User: The target is the CUB domain of the inactive serine protease PAMR1 from Xenopus tropicalis. Where does this antibody Fv sit on it?

Target: CGEVIQAARGEIMLESYPFNARCEWSIQVAPGYTVELRFGMLSLEFDYMCQYDYLEVRDGDNVDAKILKRFCGNQRPLSLRSTGNSLHLLFQSDGSKNFDGFYVTFEEV

Starting Fv: VH: QVQLVQSGAEVKKPGASVKVSCKASGYTFTSYSIHWVRQAPGQGLEWMGYIDLRKDIIKYNEKFRGKATMTSDTSASTAYMELSSLRSDDTAVYYCARLANSAEFDDYWGQGTTVTVSS VL: DIVMTQSPSTLSASVGDRVTITCKASQDVEIFLAWYQQKPGKAPKLLISDAEDLESGVPSRFSGSGSGTEFTLTISSLQPDDFATYFCQQSETEPETFGQGTKLEIK

Modelled complex:
């Protein structure tokens, strides 16, 4: 799961996510633009530190970029925006309960 | 209306034990963790650990393993922390809290329970 | 354990001043840092989570910044209600740890 996406807009959906998953997406838009990420849905297992099931968004195109946010639980987050032309998403789950996953859209702005 | 109400102040002698209660109301008790934090007189805050009622997990700061025992009674929506073999340096205010790690979630604290250990 | 070191330990200031409190972590805690306000005899109150996110009901004169190992809390125009002790807390790695506190006093 996960992919490198080069597009002006698109969506990423993960439903009924697997146990012990690690999925990475790299979103790249045209140079000179930024990426806006909007949430349609978030349904991950809640944890106080989001250390078990989480979606982590970073300001760049890889796992070493500065983290913007880490999400878990089931409250729909506010939108996020990169400073450059890429965002990185990391989804990780542990070996416990399945939840509905997440649905996000992105577009260059 | 989320509230955490703690038991009253305790004065104990060295070697005794004390059990502090934390009664929760205004939310589904089994859906959140309860943390315990202490504050010695004139000192900063120390995280002691939490009980995660949803996952049935208890985590201790290793500094307090063997000193503190965290339990709960879900039918009473109450968390407990027992301190054993009390010493004078266990004198502190002990807070229970439903902590947040995101602006999307609110933080709730009990009023604190003062435990004084003196000979 | 991650050591959180605040500076200064005590800060004297007047109403209307801009004040800045610094928190340094002994290890990278990314953004997982919170700021609390505590008044005497009261439980701490969360002001800022995730380094920069202002909690609901907290006045906009409070702001946070930083990531990694160095973080700041700024009060842009100090009000009488702001005289309190402030703590930072990391939640990146267990055990969670607090800074030793910064007491903000009236000058």
């Amino acid at each position: 799961c996960g992919e490198v996406i080069q597009a002006a807009r698109g969506e990423i959906m993960l439903e009924s996510y697997p146990f012990n998953a690690r999925c990475e997406w790299s979103i790249q838009v045209a140079p000179g633009y930024t990426v806006e990420l909007r949430f349609g849905m978030l349904s991950l297992e809640f944890d106080y530190m989001c250390q078990y099931d989480y979606l982590e968004v970073r300001d760049g195109d890889n796992v070493d970029a500065k983290i913007l946010k880490r999400f878990c639980g089931n409250q729909r987050p506010l939108s996020l925006r990169s400073t450059g032309n890429s965002l990185h998403l990391l989804f990780q789950s542990d070996g416990s309960k399945n939840f509905d996953g997440f649905y996000v859209t992105f577009e260059e702005v | 209306q989320v509230q955490l109400v703690q038991s009253g102040a305790e004065v104990k002698k060295p070697g005794a034990s004390v059990k502090v209660s934390c009664k929760a109301s205004g939310y589904t008790f089994t859906s959140y963790s309860i943390h315990w934090v202490r504050q010695a007189p004139g000192q900063g805050l120390e995280w002691m650990g939490y009980i995660d009622l949803r996952k049935d997990i208890i985590k201790y700061n290793e500094k307090f393993r063997g000193k503190a025992t965290m339990t709960s009674d879900t039918s009473a929506s109450t968390a407990y922390m027992e301190l054993s073999s009390l010493r004078s340096d266990d004198t502190a205010v002990y807070y229970c809290a439903r902590l947040a790690n995101s602006a999307e979630f609110d933080d709730y604290w009990g009023q604190g329970t003062t435990v004084t250990v003196s000979s | 354990d991650i050591v959180m070191t605040q500076s200064p330990s005590t800060l004297s200031a007047s109403v209307g001043d801009r004040v800045t409190i610094t928190c340094k972590a002994s290890q990278d805690v990314e953004i997982f840092l919170a700021w609390y306000q505590q008044k005497p005899g009261k439980a701490p109150k969360l002001l800022i989570s995730d380094a920069e996110d202002l909690e609901s009901g907290v006045p906009s004169r409070f702001s946070g910044s930083g990531s990694g190992t160095e973080f700041t809390l700024t009060i842009s125009s100090l009000q009488p209600d702001d005289f309190a002790t402030y703590f930072c807390q990391q939640s990146e790695t267990e055990p969670e740890t607090f800074g030793q506190g910064t007491k903000l006093e009236i000058k």

Advisor: It covers loops bearing aromatic Phe46, Tyr48 and Tyr52 and acidic Glu45 and Asp94, along with Ile67 and the basic strand residues Arg58, Lys69 and Arg70. H: and L: mark the binder's heavy and light chains, each numbered sequentially; unprefixed residues are the target's. None of these antibodies has been made or assayed, so structures and outcomes alike are predictions.

User: What does the substitution H:N101T do?

Advisor: H:Asn101, in CDR-H3, rests against Tyr48 and hydrogen-bonds to its backbone. Predicted affinity is about the same, so the starting design remains the current lead. Threonine makes both contacts too, which probably explains the tie.

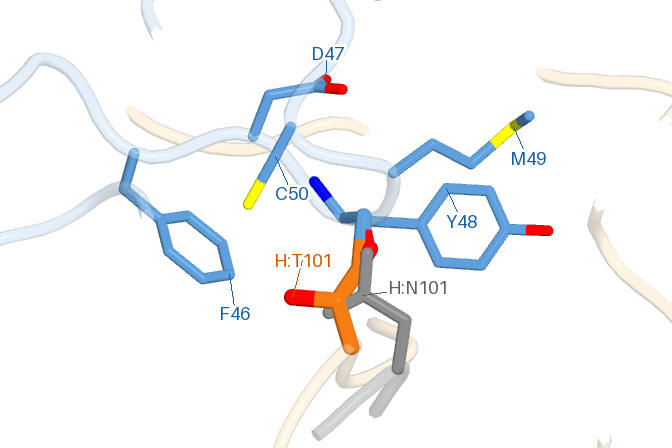
H:N101T beside Tyr48 and Met49, with the old side chain gray, the new one orange and target residues blue. The close-ups each come from a single predicted structure, whose polar contacts are dashed; the text counts only contacts that most of the models share.

User: And H:N101W?

Advisor: Replacing that same asparagine at Tyr48 is predicted to diminish binding. Tryptophan touches Tyr48 and Met49 but lacks the hydrogen bond, and its double ring may be too bulky here.

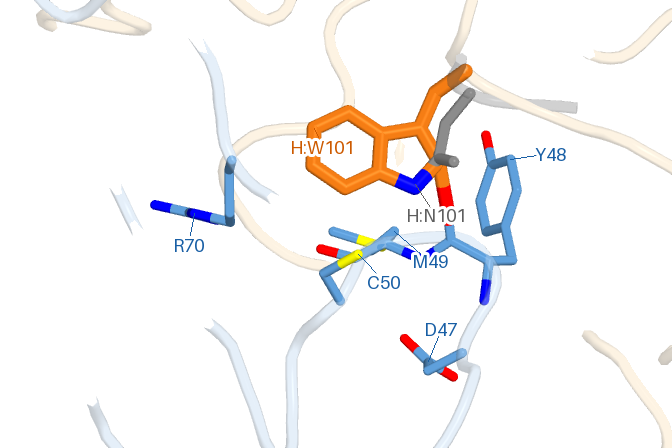
H:N101W with Tyr48, Met49 and Arg70.

User: What about H:E104Q?

Advisor: H:Glu104, also in CDR-H3, only grazes Gln75 and Leu78. Predicted affinity rises, making this the current lead. Glutamine forms two hydrogen bonds with Gln75, and H:Phe105 gains contact with Gly73. These gains seem to outweigh the loss of H:Asn101's packing against Tyr48 and L:Asp50's salt bridge to Lys69.

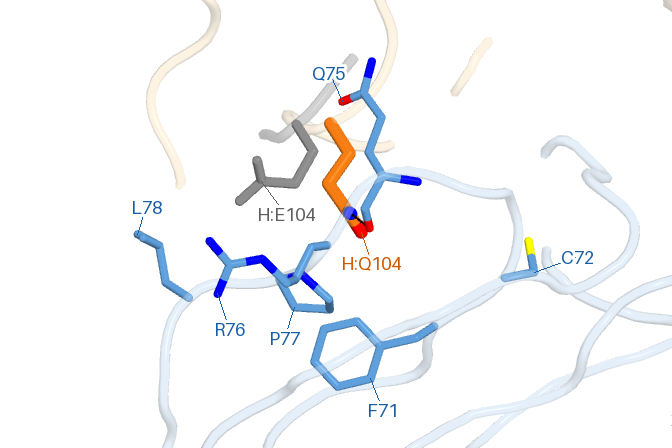
H:E104Q with Gln75, Arg76 and Leu78.

User: How does H:D52L/H:K55R fare?

Advisor: In CDR-H2, H:Asp52 lies near the similarly charged Asp47, while H:Lys55 forms salt bridges with Glu45 and Asp94, touches Tyr52 and hydrogen-bonds to Ser96. The pair comes out ahead in the prediction and is kept. Leucine makes no lasting contact; arginine retains lysine's partners except Ser96. Less repulsion or better charge pairing could be responsible, but this step cannot separate them.

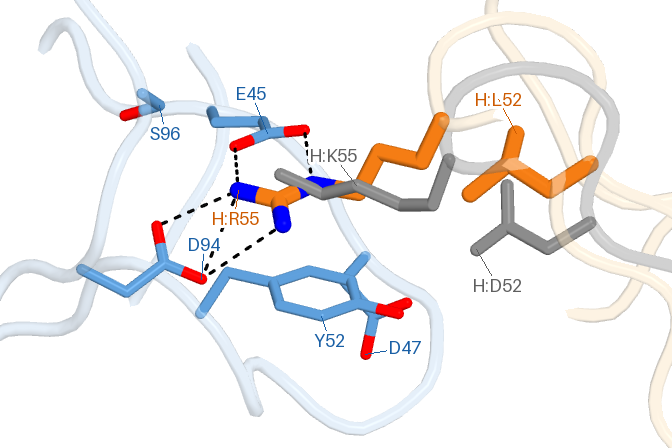
H:D52L/H:K55R with Glu45, Asp47, Tyr52 and Asp94.

User: What happens with L:E30D?

Advisor: L:Glu30, in CDR-L1, forms a salt bridge with Arg58 and leans on Ile67. Computed binding goes down. Aspartate still meets Ileu67 but loses the bridge, presumably because it is one carbon shorter.

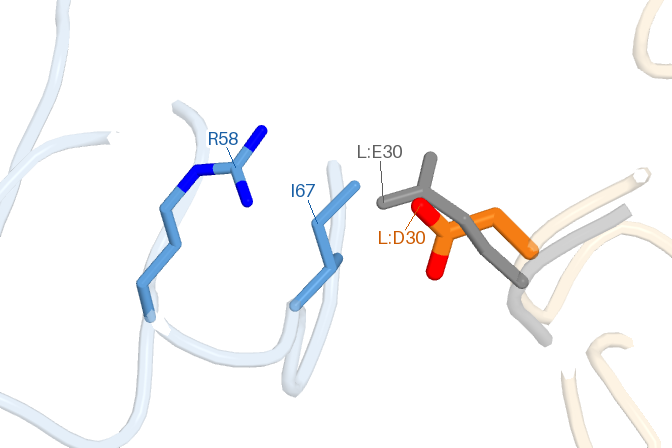
L:E30D with Arg58 and Ile67.

User: And H:I57E/H:N101F together?

Advisor: H:Ile57, in CDR-H2, lies against Tyr52, and H:Asn101 now only brushes Tyr48 and Met49. Predicted affinity hardly moves, and neither substitution is kept. Glutamate hydrogen-bonds to Tyr52 and phenylalanine settles against Tyr48 and Met49, with no evident net benefit.

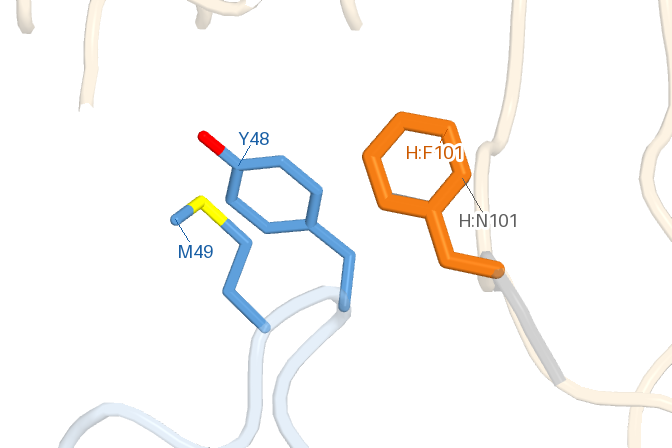
H:N101F with Tyr48 and Met49.

User: What does H:R55D do?

Advisor: H:Arg55 pairs with Glu45 and Asp94 and touches Tyr52. Predicted affinity falls sharply. Aspartate finds a salt bridge with Lys97, but loses both original bridges and puts a negative charge beside Glu45. This acidic patch apparently needs a positive partner.

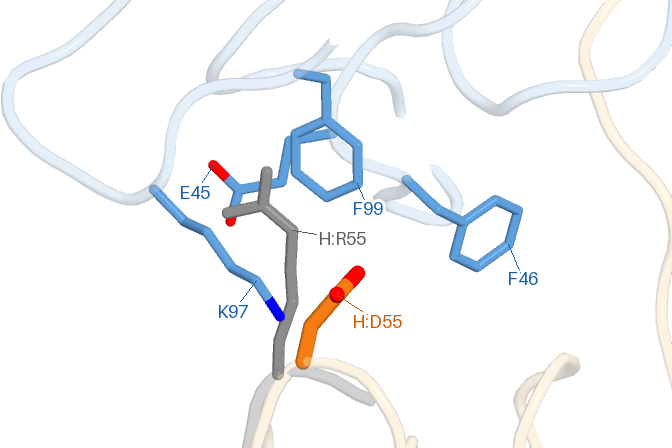
H:R55D near Glu45 and Lys97, with the old binder superimposed on the new pose.

User: How about L:E96I?

Advisor: L:Glu96, in CDR-L3, sits against Tyr48. The substitution is predicted to boost binding and joins the current lead. Isoleucine touches the same residue, so the contacts alone give no explanation. Plausibly, a nonpolar side chain covers the ring without the cost of stripping water from a charge.

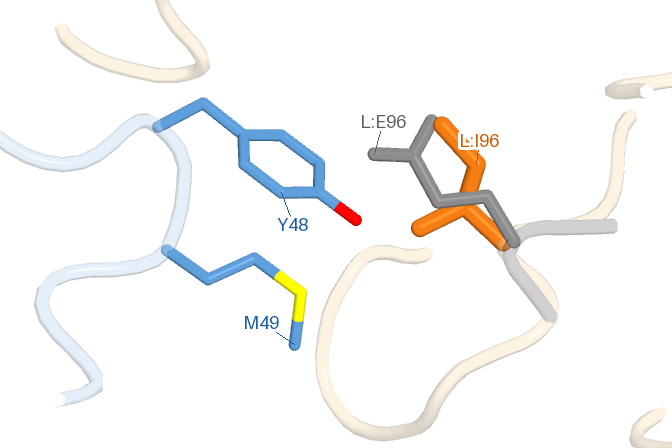
L:E96I with Tyr48 and Met49.

User: And H:F105W?

Advisor: H:Phe105, in CDR-H3, contacts Phe46, Gly73 and Gln75. Computed binding stays about level, so phenylalanine remains. Tryptophan meets the same residues, and H:Gln104 adds a hydrogen bond to the Arg76 backbone. Either aromatic seems adequate.

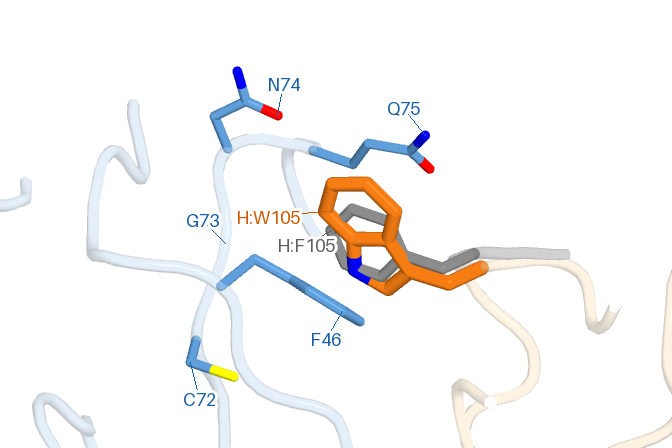
H:F105W with Phe46, Gly73 and Gln75.

User: What comes of H:N101M?

Advisor: In the current lead, H:Asn101 makes only glancing contact with Tyr48. The prediction is essentially a tie, and asparagine stays. Methionine lies against Tyr48 and H:Ala100 reaches Phe46, but extra packing here appears to add little.

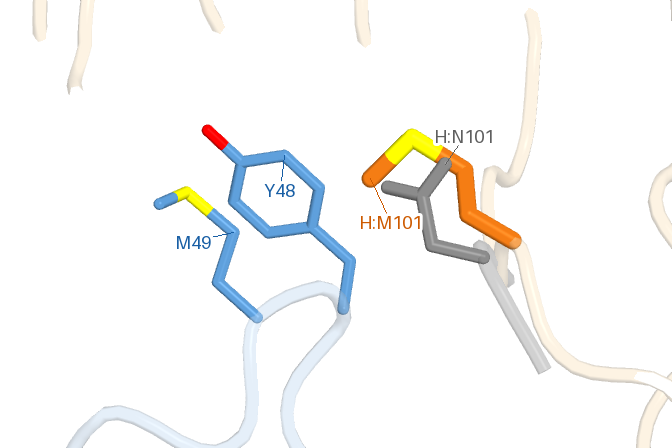
H:N101M with Tyr48 and Met49.

User: What about H:R55W?

Advisor: H:Arg55 lies along Glu45 and Tyr52, bridging to Glu45 and Asp94. This step comes out far behind in the prediction. Tryptophan keeps only the packing against Glu45, while H:Tyr50 and L:Glu94 lose interactions with Tyr48. As with aspartate, losing the positive charge is the likely cause.

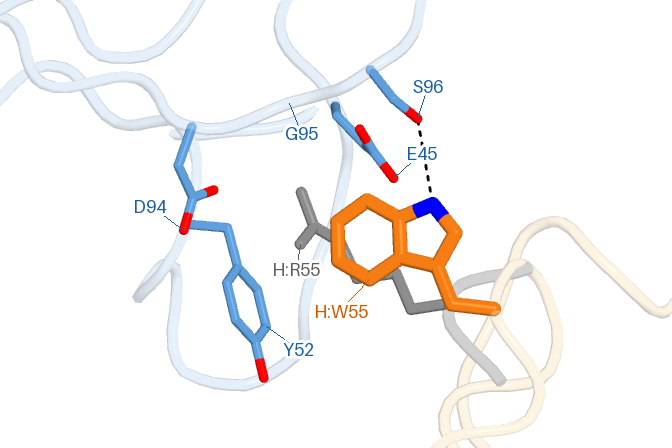
H:R55W with Glu45, Tyr52 and Asp94.

User: And H:I57E alone?

Advisor: H:Ile57 rests on Tyr52. Predicted affinity is little changed, so the current lead stands. Glutamate hydrogen-bonds to Tyr52, and H:Tyr50 and H:Lys59 do so to Gln51. The polar contacts may simply offset the lost packing.

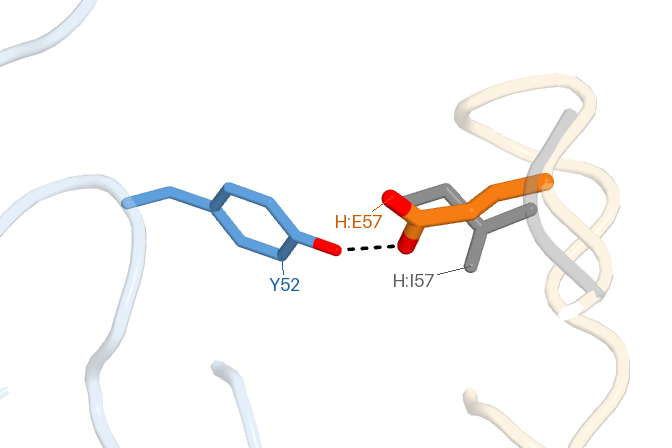
H:I57E with Tyr52.

User: How does H:L99N fare?

Advisor: H:Leu99, in CDR-H3, presses against Tyr48. Computed binding goes down steeply. Asparagine touches Phe46 instead, suggesting that Tyr48 loses an important hydrophobic support that a polar amide cannot replace.

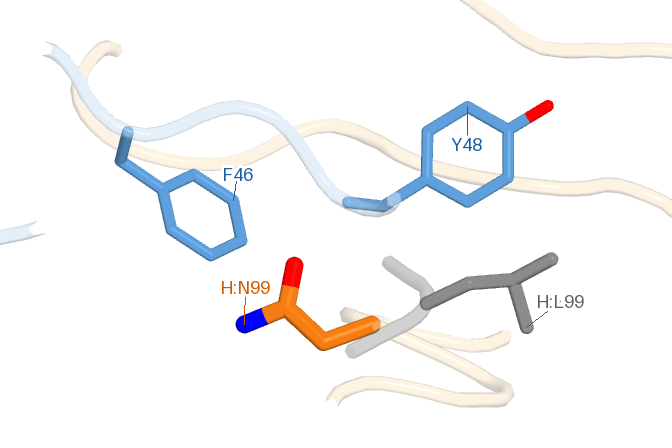
H:L99N with Phe46 and Tyr48.

User: What does H:K59D do?

Advisor: H:Lys59, in CDR-H2, scarcely reaches Gln51. The substitution is predicted to diminish binding. Aspartate has no stable target contact, so direct interactions don't explain this; longer-range repulsion from the target's acidic loops is one possibility.

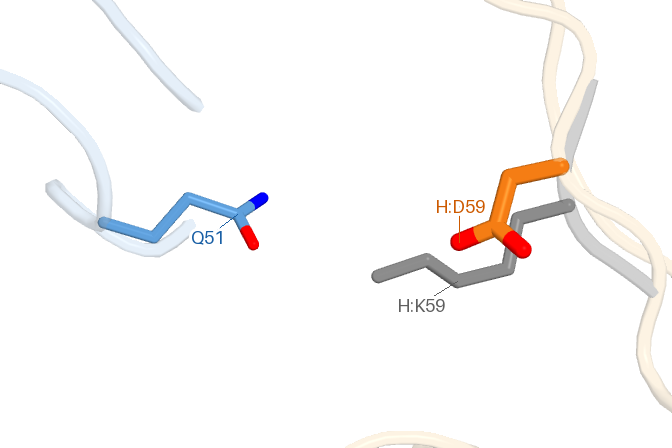
H:K59D with Gln51.

User: And H:N101R?

Advisor: H:Asn101 just skims Tyr48. With arginine, predicted affinity falls. It contacts Tyr48 and Met49 and hydrogen-bonds to the Met49 backbone, but also approaches Arg70, and L:Glu94 loses its hydrogen bond to Tyr48. Since long, uncharged methionine is tolerated, repulsion from Arg70 is a likely cause.

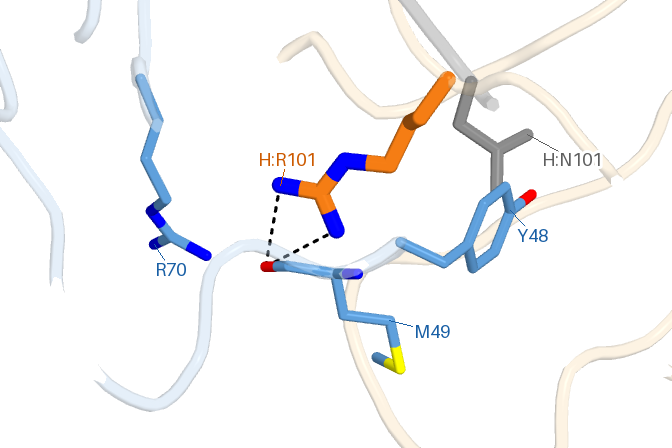
H:N101R with Tyr48, Met49 and Arg70.

User: What happens with H:H35W?

Advisor: H:His35, in CDR-H1, borders Tyr48. The variant comes out behind in the prediction. Tryptophan also touches Tyr48, and contacts appear elsewhere with Gln51, Tyr52 and Phe99, but H:Tyr50 stops packing against Tyr48 and L:Glu94 loses its hydrogen bond there. The larger ring may crowd these neighbours.

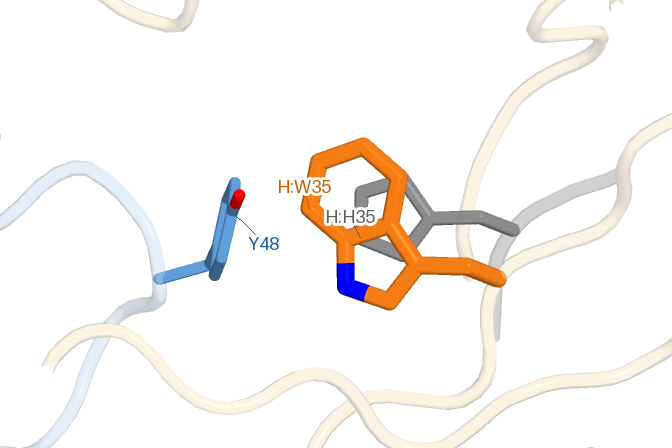
H:H35W with Tyr48.

User: Which design is best overall?

Advisor: The one carrying H:D52L/H:K55R/H:E104Q/L:E96I. It comes out far ahead of the start in the prediction, with a confidently modelled interface.

Final Fv: VH: QVQLVQSGAEVKKPGASVKVSCKASGYTFTSYSIHWVRQAPGQGLEWMGYILLRRDIIKYNEKFRGKATMTSDTSASTAYMELSSLRSDDTAVYYCARLANSAQFDDYWGQGTTVTVSS VL: DIVMTQSPSTLSASVGDRVTITCKASQDVEIFLAWYQQKPGKAPKLLISDAEDLESGVPSRFSGSGSGTEFTLTISSLQPDDFATYFCQQSETEPITFGQGTKLEIK

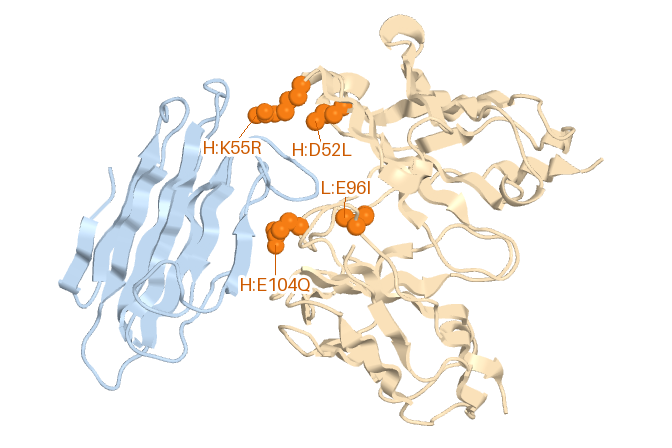
The final complex, with the target pale blue, the binder pale orange and side chains that differ from the start as orange spheres.

User: What does this target want from a binder?

Advisor: The predictions favor a snug, largely nonpolar surround for Tyr48, built from H:Leu99, L:Ile96, H:His35 and H:Tyr50, with a hydrogen bond from L:Glu94. They also favor matched charges: positive H:Arg55 facing Glu45 and Asp94, and an acid as long as L:Glu30 to reach Arg58. Near Gln75, neutral H:Gln104 is preferred to glutamate, beside phenylalanine or tryptophan at H:105. L:Phe32 against Ile67 and Arg70, and L:Asp53 paired with Lys69, also feature in the model, though no step varies them.

Above all, the predictions argue against removing the positive charge at H:55 or making H:99 polar. They also disfavor tryptophan at H:35 or H:101, arginine at H:101 near Arg70, and aspartate at H:59. Threonine or methionine at H:101 and glutamate at H:57 are tolerated, but bring no predicted gain.